# Reshaping a nanobody against a cytochrome c biogenesis protein

The target is a cytochrome c biogenesis protein from Betaproteobacteria: MLIVYTTVGDEAAAKRLAETVIRAQLAACAQISRIESLYLWAGDMQQTPEWRIAFKTTEACYDAITTVLKADHPYELPQIIAVPVCAAHPEYALWVDSKSIAPTKQGAAHRA

The starting binder is a nanobody of 112 residues: EVQLVESGGGLVQAGGSLRLSCVASGIKFSPKVGAWYRQPPGNERDWVATIIGDLTNYADSVKGRFTVSRDNAKNTLYLQMNSLEPEDTATYYCWDPKAFIWGQGTLVTVSS

A model of the two together, with the target as the first chain:
């Protein structure tokens, strides 16, 4: 089980990316939270409001999720990171697995 | 104005084939991500297929019989349906991450 994070600068974009991944059957759920990001830029401390999305998914879906997130991400260098889940309630983990369906290359899926 | 228009449905005998089309107007369509859903009579809308660039995934009930594809030059999403069965009878809907509405759908009726 894997948690994939990404961050965007506006709430509408967060909701669109979240819905895209869920409707593509790549994650069981997407949790959106408002965050403050602090970082140095050109020597100055920045404090920037952002929206973080946490996808509950599987290792097999990571590359496909990355492809979906990169398609229209507003950042040139988007944050897309994954954290392994070391322990999870068994029924929750089964639910995440059942909702996270890894795609394959189209030719492979249609070979008889 | 944003519209999704599904077409290509109809009445077909079991074992037959149909190709569904979906065209978006009034919005920039995602060039990589699309999905098909279907709603059998009296039932909920169910996921059928997803395309993500060169990657595809299918519901178990249609795997090997249905093929999702995209023509970027026409900005059109397709669903090729082969070896149709009466259980495939449903209204078929396309989905695109840039459109937050459903179209009217296209009815497919498979007779025995």
């Amino acid at each position: 089980m894997l948690i994939v994070y990404t961050t965007v600068g506006d709430e509408a974009a967060a909701k669109r990316l979240a819905e895209t991944v869920i409707r593509a059957q790549l994650a069981a759920c997407a949790q959106i939270s408002r965050i403050e990001s602090l970082y140095l830029w050109a020597g100055d401390m920045q404090q920037t409001p952002e929206w973080r999305i946490a996808f509950k998914t599987t290792e097999a879906c990571y590359d496909a999720i990355t492809t979906v997130l990169k398609a229209d991400h507003p950042y040139e260098l988007p944050q897309i990171i994954a954290v392994p889940v070391c322990a999870a309630h068994p029924e929750y983990a089964l639910w995440v697995d059942s909702k996270s369906i890894a795609p394959t290359k189209q030719g492979a899926a249609h070979r008889a | 104005e944003v519209q999704l228009v599904e077409s290509g449905g109809g009445l077909v005998q079991a074992g037959g084939s149909l190709r569904l089309s979906c065209v978006a107007s009034g919005i920039k369509f995602s060039p990589k991500v699309g999905a098909w859903y279907r709603q059998p009579p009296g039932n909920e809308r169910d996921w059928v297929a997803t395309i993500i660039g060169d990657l595809t995934n299918y519901a178990d009930s249609v795997k090997g019989r249905f093929t999702v594809s995209r023509d970027n030059a026409k900005n059109t999403l397709y669903l090729q349906m082969n070896s149709l069965e009466p259980e495939d009878t449903a209204t078929y809907y396309c989905w695109d991450p840039k459109a937050f509405i459903w179209g009217q759908g296209t009815l497919v009726t498979v007779s025995s």

The site includes the target's helical stretches from R16 to A24 and D63 to D72, the loop residues Q25 and L26, and a loop from I101 to K105 that leads into Q106. The nanobody meets it with all three binding loops, or CDRs, and part of its framework. Numbering runs sequentially along each chain, without an antibody numbering scheme. Every structure here, and every gain, loss or tie, is a computed estimate rather than a measurement.

1. What happens when CDR2 takes both I52→T and L55→W? The mutant outperforms the starting design in silico and becomes the running best. Tryptophan keeps leucine's contacts with the target's P103, T104 and K105 and also reaches D63 and A64, while the smaller T52 stays against T67 and V68 but lets go of L26. A broad ring bridging loop and helix is a plausible benefit, though either replacement could be responsible.

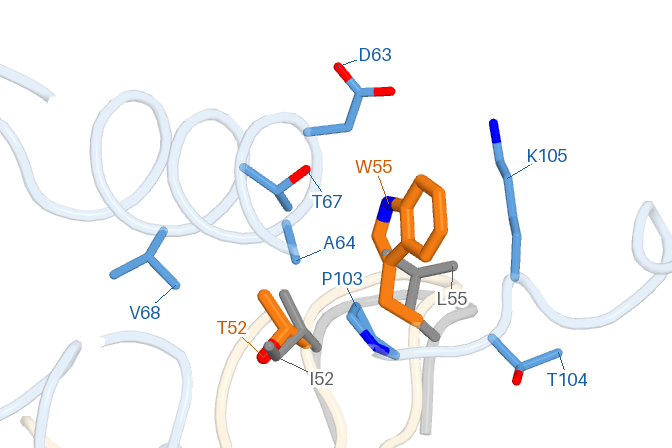
L55→W and I52→T near the target's D63, A64, T67, V68 and P103 to K105, with old side chains in gray, new ones in orange and target residues in blue. Dashes in these pictures mark polar contacts in a single prediction; some don't hold up in repeat predictions, and the text doesn't count them.

2. How does the design respond to W95→P in CDR3? It underperforms the running best by a wide margin. Tryptophan lies against the target's T20 and R23, whereas proline finds no stable contact, and the binder's V33, P97 and F100 lose contacts with the same helix. The large ring appears to anchor this side of the interface.

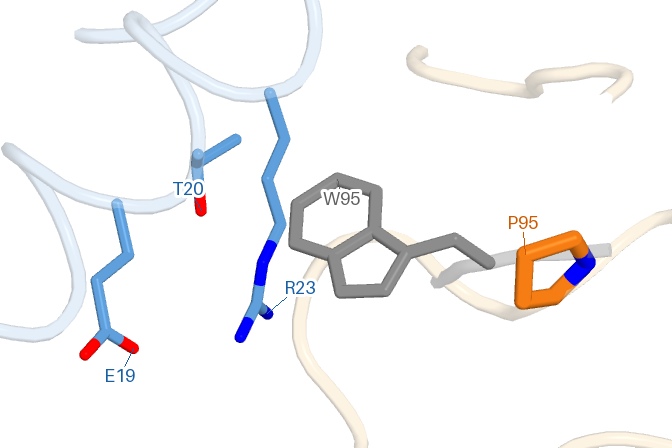
W95→P beside the target's E19, T20 and R23.

3. Can threonine stand in for asparagine in CDR2, as N57→T? This mutant falls far short in silico. Asparagine hydrogen-bonds to the backbone of the target's A24, Q25 and I101 and rests against I101 and P103. Threonine retains only the packing on I101. Although it too is polar, its short, branched side chain probably cannot reach the backbone groups that the amide ties together.

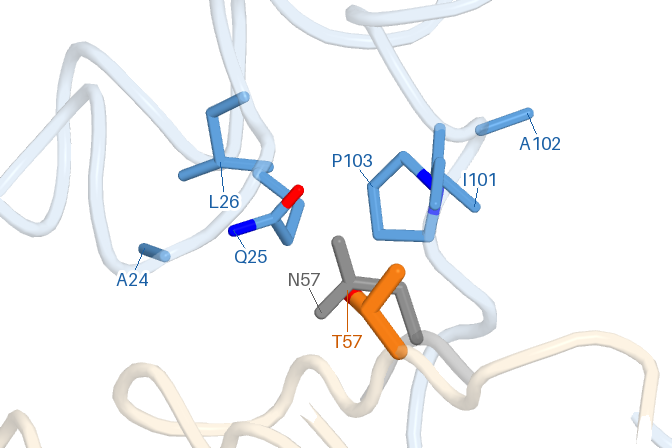
N57→T among the target's A24 to L26 and I101 to P103.

4. What comes of pairing T50→S in CDR2 with P97→H in CDR3? The computed result is about level with the running best, so neither is kept. Serine preserves threonine's packing and hydrogen bond at the target's A24, suggesting that the methyl group is dispensable. Histidine touches T20 as proline does and adds a hydrogen bond to D72, yet the pair shows no net benefit.

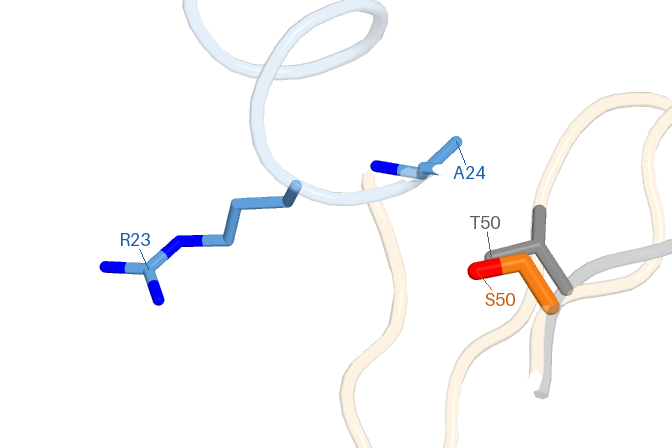
T50→S next to the target's R23 and A24.

5. How do T56→V in CDR2 and W95→Y in CDR3 fare together? They underperform heavily. Valine keeps the backbone hydrogen bond to the target's T104 and the packing on Q106. Tyrosine stays on R23 and gains a hydrogen bond to E19, but gives up tryptophan's contact with T20. Since proline also loses T20, position 95 is the likelier cause, although this pair cannot establish that.

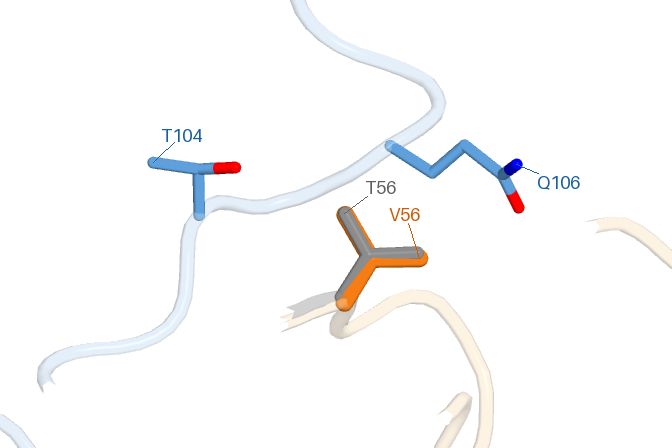
T56→V alongside the target's T104 and Q106.

6. What about K32→I in CDR1 together with T56→Y in CDR2? This pair outperforms the running best in silico, and both replacements are carried forward. The contacts do not show why: position 32 still touches the target's A71, and position 56 keeps its backbone bond to T104 and its packing on Q106. Isoleucine may suit a small nonpolar neighbor better than lysine does, and tyrosine offers a broader face to the glutamine.

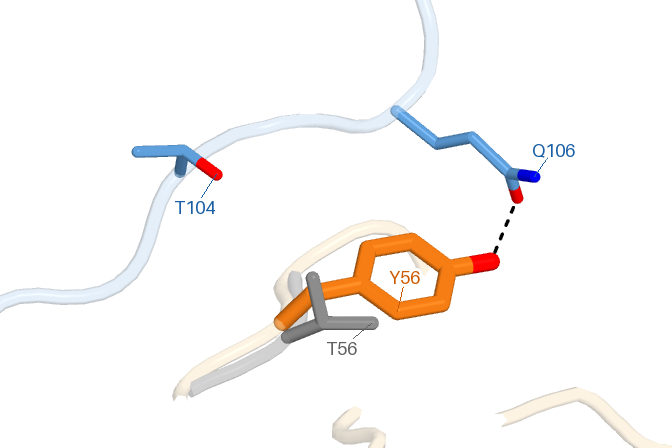
T56→Y with the target's T104 and Q106.

7. Where do the adjacent CDR2 replacements Y56→H and N57→L leave the design? The mutant underperforms the running best. Histidine reproduces tyrosine's contacts with the target's T104 and Q106. Leucine packs against Q25, L26, I101 and P103, but its side chain cannot make asparagine's hydrogen bonds. The extra nonpolar contact probably fails to repay that loss, though histidine may share the blame.

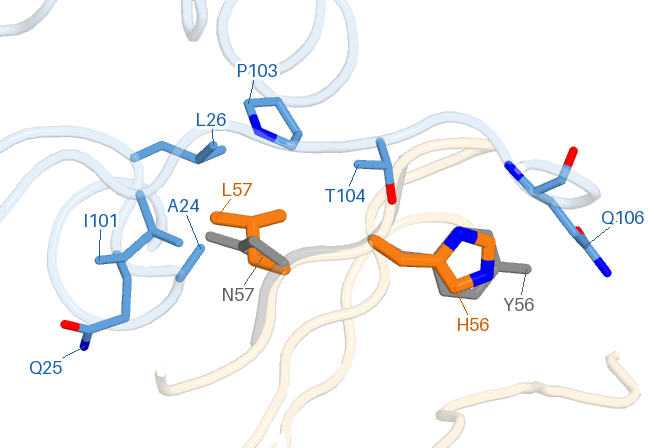
N57→L and Y56→H near the target's A24 to L26, I101, P103, T104 and Q106.

8. What follows from N57→F in CDR2 combined with P97→L in CDR3? Computed performance drops sharply. The binder can no longer be placed on the target with confidence, so there are no new contacts to interpret. Phenylalanine is bulky and lacks the amide that binds the target's backbone, which makes it a suspect, but leucine replacing the proline against T20 could also contribute.

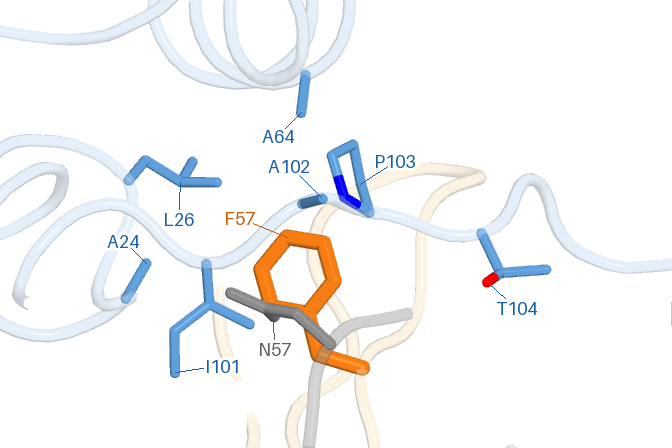
N57→F amid the target's A24, L26, A64 and I101 to T104.

9. And if CDR2 receives T52→K along with N57→L? The mutant underperforms severely, and its predicted position on the target is too uncertain to read. Threonine at 52 sits against the target's T67, in surroundings that may have little room for a long, charged lysine. The earlier mutant containing L57 loses less, which hints that lysine adds a cost, though that mutant also differs at 56.

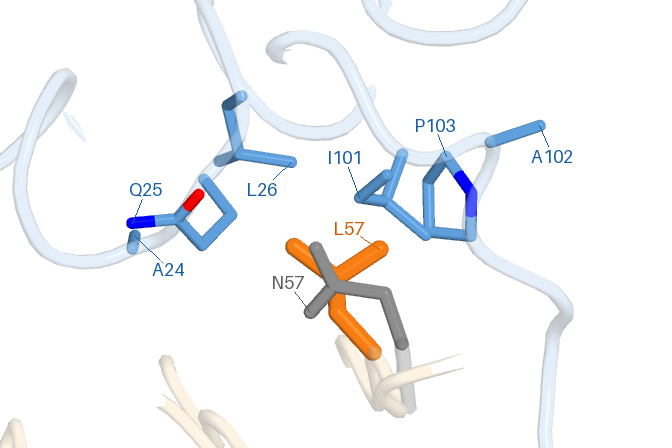
N57→L, with the mutant laid onto the earlier design's pose, near the target's A24 to L26 and I101 to P103.

10. What does P97→S do in CDR3? It outperforms the running best in silico, and serine stays. Like proline, it touches the target's T20, so the differences lie elsewhere. The binder's I32 gains the target's T67 and V68, V33 moves from the target's V68 to A24, and T50 and T52 lose a hydrogen bond and a packing contact, respectively. Removing proline's rigid ring may let the loops settle differently.

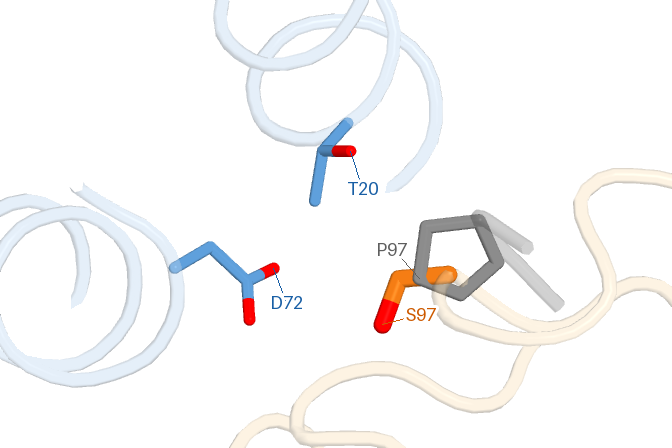
P97→S with the target's T20 and D72.

11. How does CDR2 handle G53→T plus Y56→W? The mutant underperforms by a large margin. Position 53 only grazes the target's T67, before and after. Tryptophan keeps the backbone bond to T104 and packs on K105 and Q106, but lacks the hydrogen bond that tyrosine now makes to Q106. The binder's I32 and W55 also lose their hold on T67. Replacing a flexible glycine could distort the loop, though the two effects cannot be separated.

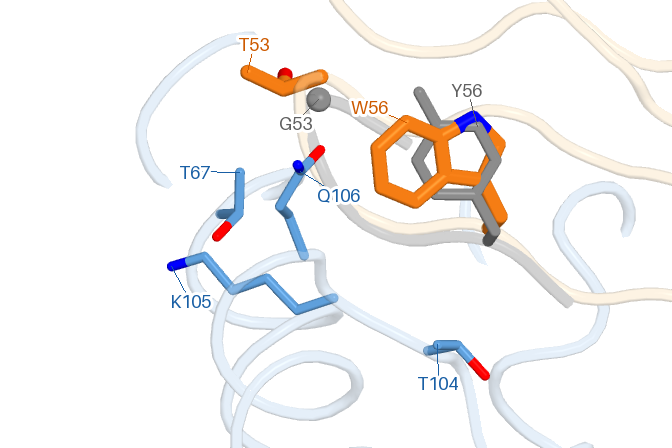
Y56→W and G53→T near the target's T67, T104, K105 and Q106.

12. What is the effect of N57→R in CDR2? In silico, it lands far below the running best. Arginine keeps the hydrogen bonds to the backbone of the target's A24 and I101, adds one to Q25, and extends the packing to Q25 and L26. Meanwhile, the binder's I32 and W55 lose their contacts with T67. Hydrogen bonding alone thus seems insufficient here: a long, charged side chain may disturb the surrounding fit.

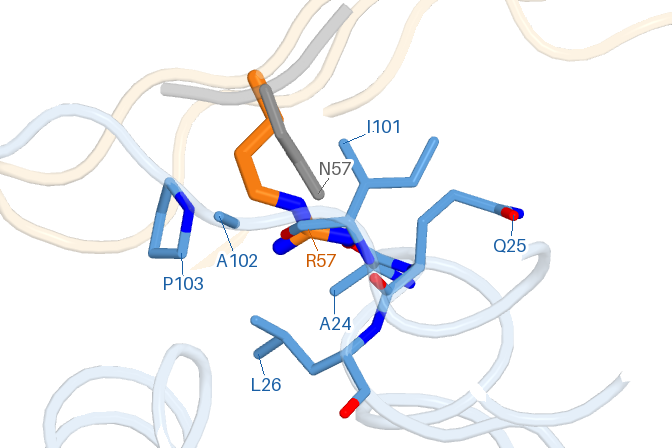
N57→R among the target's A24 to L26 and I101 to P103.

13. What results from V33→L in CDR1 and D54→K in CDR2? Together they underperform badly. Valine touches the target's T20 and A24, while leucine keeps only A24, and the binder's W55 loses its hydrogen bond to T67. Position 54 merely brushes T104 to Q106 in either form, but the charge reversal puts a lysine near the target's K105. Poorer packing, repulsion or both could account for the drop.

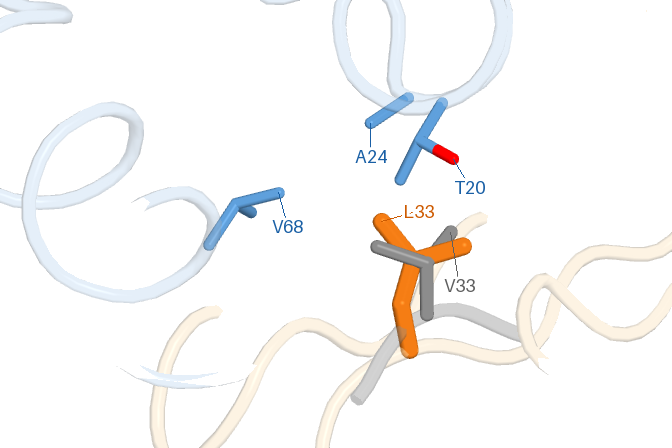
V33→L beside the target's T20, A24 and V68.

14. How does T52→L play out in CDR2? This mutant trails far behind in silico. Threonine by now makes only glancing contact with the target, whereas leucine packs against L26, A64, T67 and V68. Yet the binder's I32 loses the target's T67 and V68, and V33 loses A24. The larger side chain seems to win its own contacts by displacing those of CDR1.

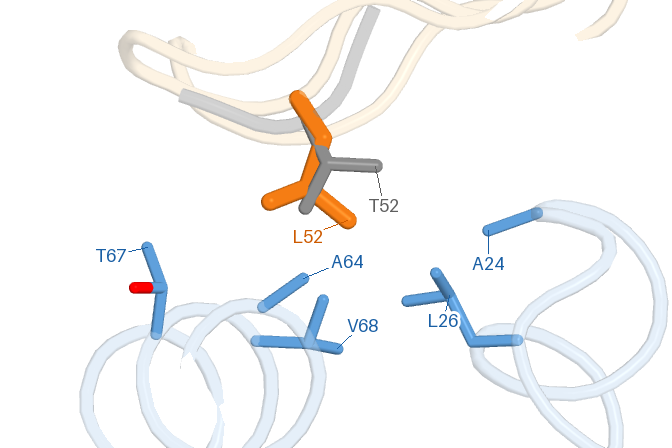
T52→L near the target's A24, L26, A64, T67 and V68.

15. What changes with Y56→F in CDR2? The mutant performs about as well as the running best, which keeps its tyrosine. Removing the hydroxyl costs the hydrogen bond to the target's Q106, while the packing on that residue and the backbone bond to T104 survive. The hydroxyl therefore appears to add little to predicted binding.

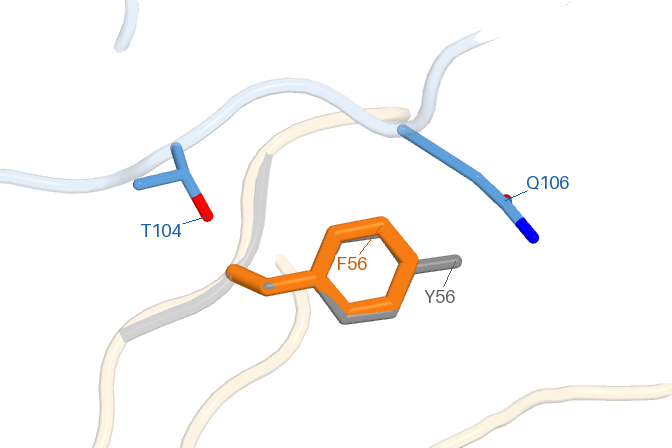
Y56→F alongside the target's T104 and Q106.

16. How does the design take W55→Q in CDR2? It underperforms the running best in silico. Glutamine retains the target's A64 and P103, but loses tryptophan's packing on D63, T104 and K105 and its hydrogen bond to T67. A new salt bridge from the binder's D54 to K105 does not make up the difference. This single replacement supports the idea that a broad ring is useful between helix and loop.

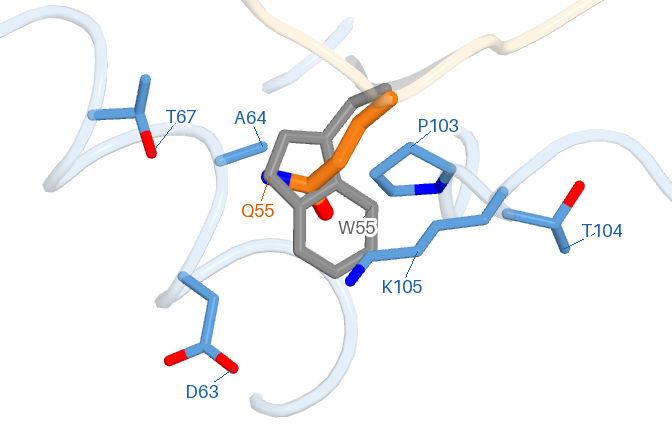
W55→Q with the target's D63, A64, T67 and P103 to K105.

17. What happens with T52→N and D54→W, both in CDR2? The pair underperforms substantially. Two positions that only skim the target in the running best now engage it: each forms a backbone hydrogen bond with Q106, and tryptophan packs on T67 and A71. However, the binder's I32 loses T67, W55 loses D63, and N57 loses its bond to A24. The loop seems to rearrange at the expense of more useful contacts.

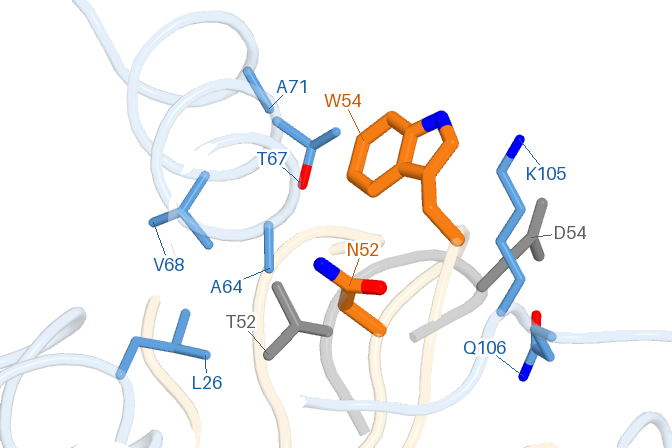
D54→W and T52→N near the target's L26, A64, T67, V68, A71, K105 and Q106.

The best design overall is mutant 10, which carries K32→I, I52→T, L55→W, T56→Y and P97→S. It far outperforms the starting nanobody in silico, and its interface is predicted with confidence.

Its sequence is: EVQLVESGGGLVQAGGSLRLSCVASGIKFSPIVGAWYRQPPGNERDWVATITGDWYNYADSVKGRFTVSRDNAKNTLYLQMNSLEPEDTATYYCWDSKAFIWGQGTLVTVSS

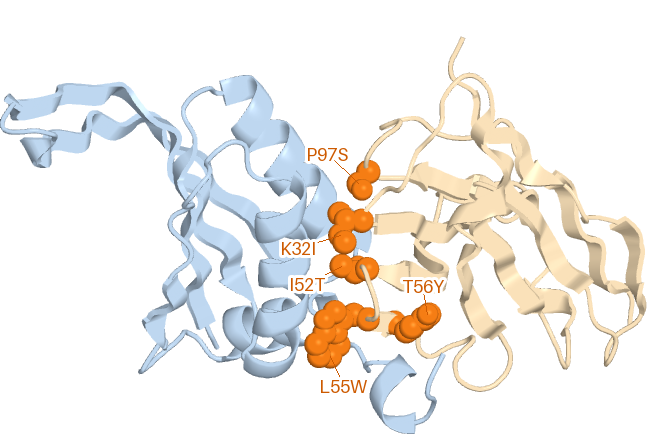
The final complex, with the target in pale blue, the binder in pale orange and side chains that differ from the start as orange spheres.

Against this target, the predictions favor tryptophan at binder position 95, lying on T20 and R23, and another at 55, joining the helix around A64 to the loop around P103. Position 57 calls for asparagine, a compact, neutral side chain that hydrogen-bonds to the target's backbone. Tyrosine and phenylalanine serve about equally at 56, against Q106, and serine is preferred to proline at 97.

In CDR1, the favored design has nonpolar I32 on the target's T67, V68 and A71, and V33 on T20 and A24. The binder's Y37, W47, F100 and W102 complete the modelled interface but are never varied, so their importance is untested.

The predictions argue against shrinking either of the tryptophans at 55 and 95, replacing N57, or putting anything larger than threonine at 52. Changes at 53 and 54 also deserve caution, though they are tried only in pairs. Above all, avoid adding contacts at one position when they cost neighboring residues their fit against the target's T67 helix.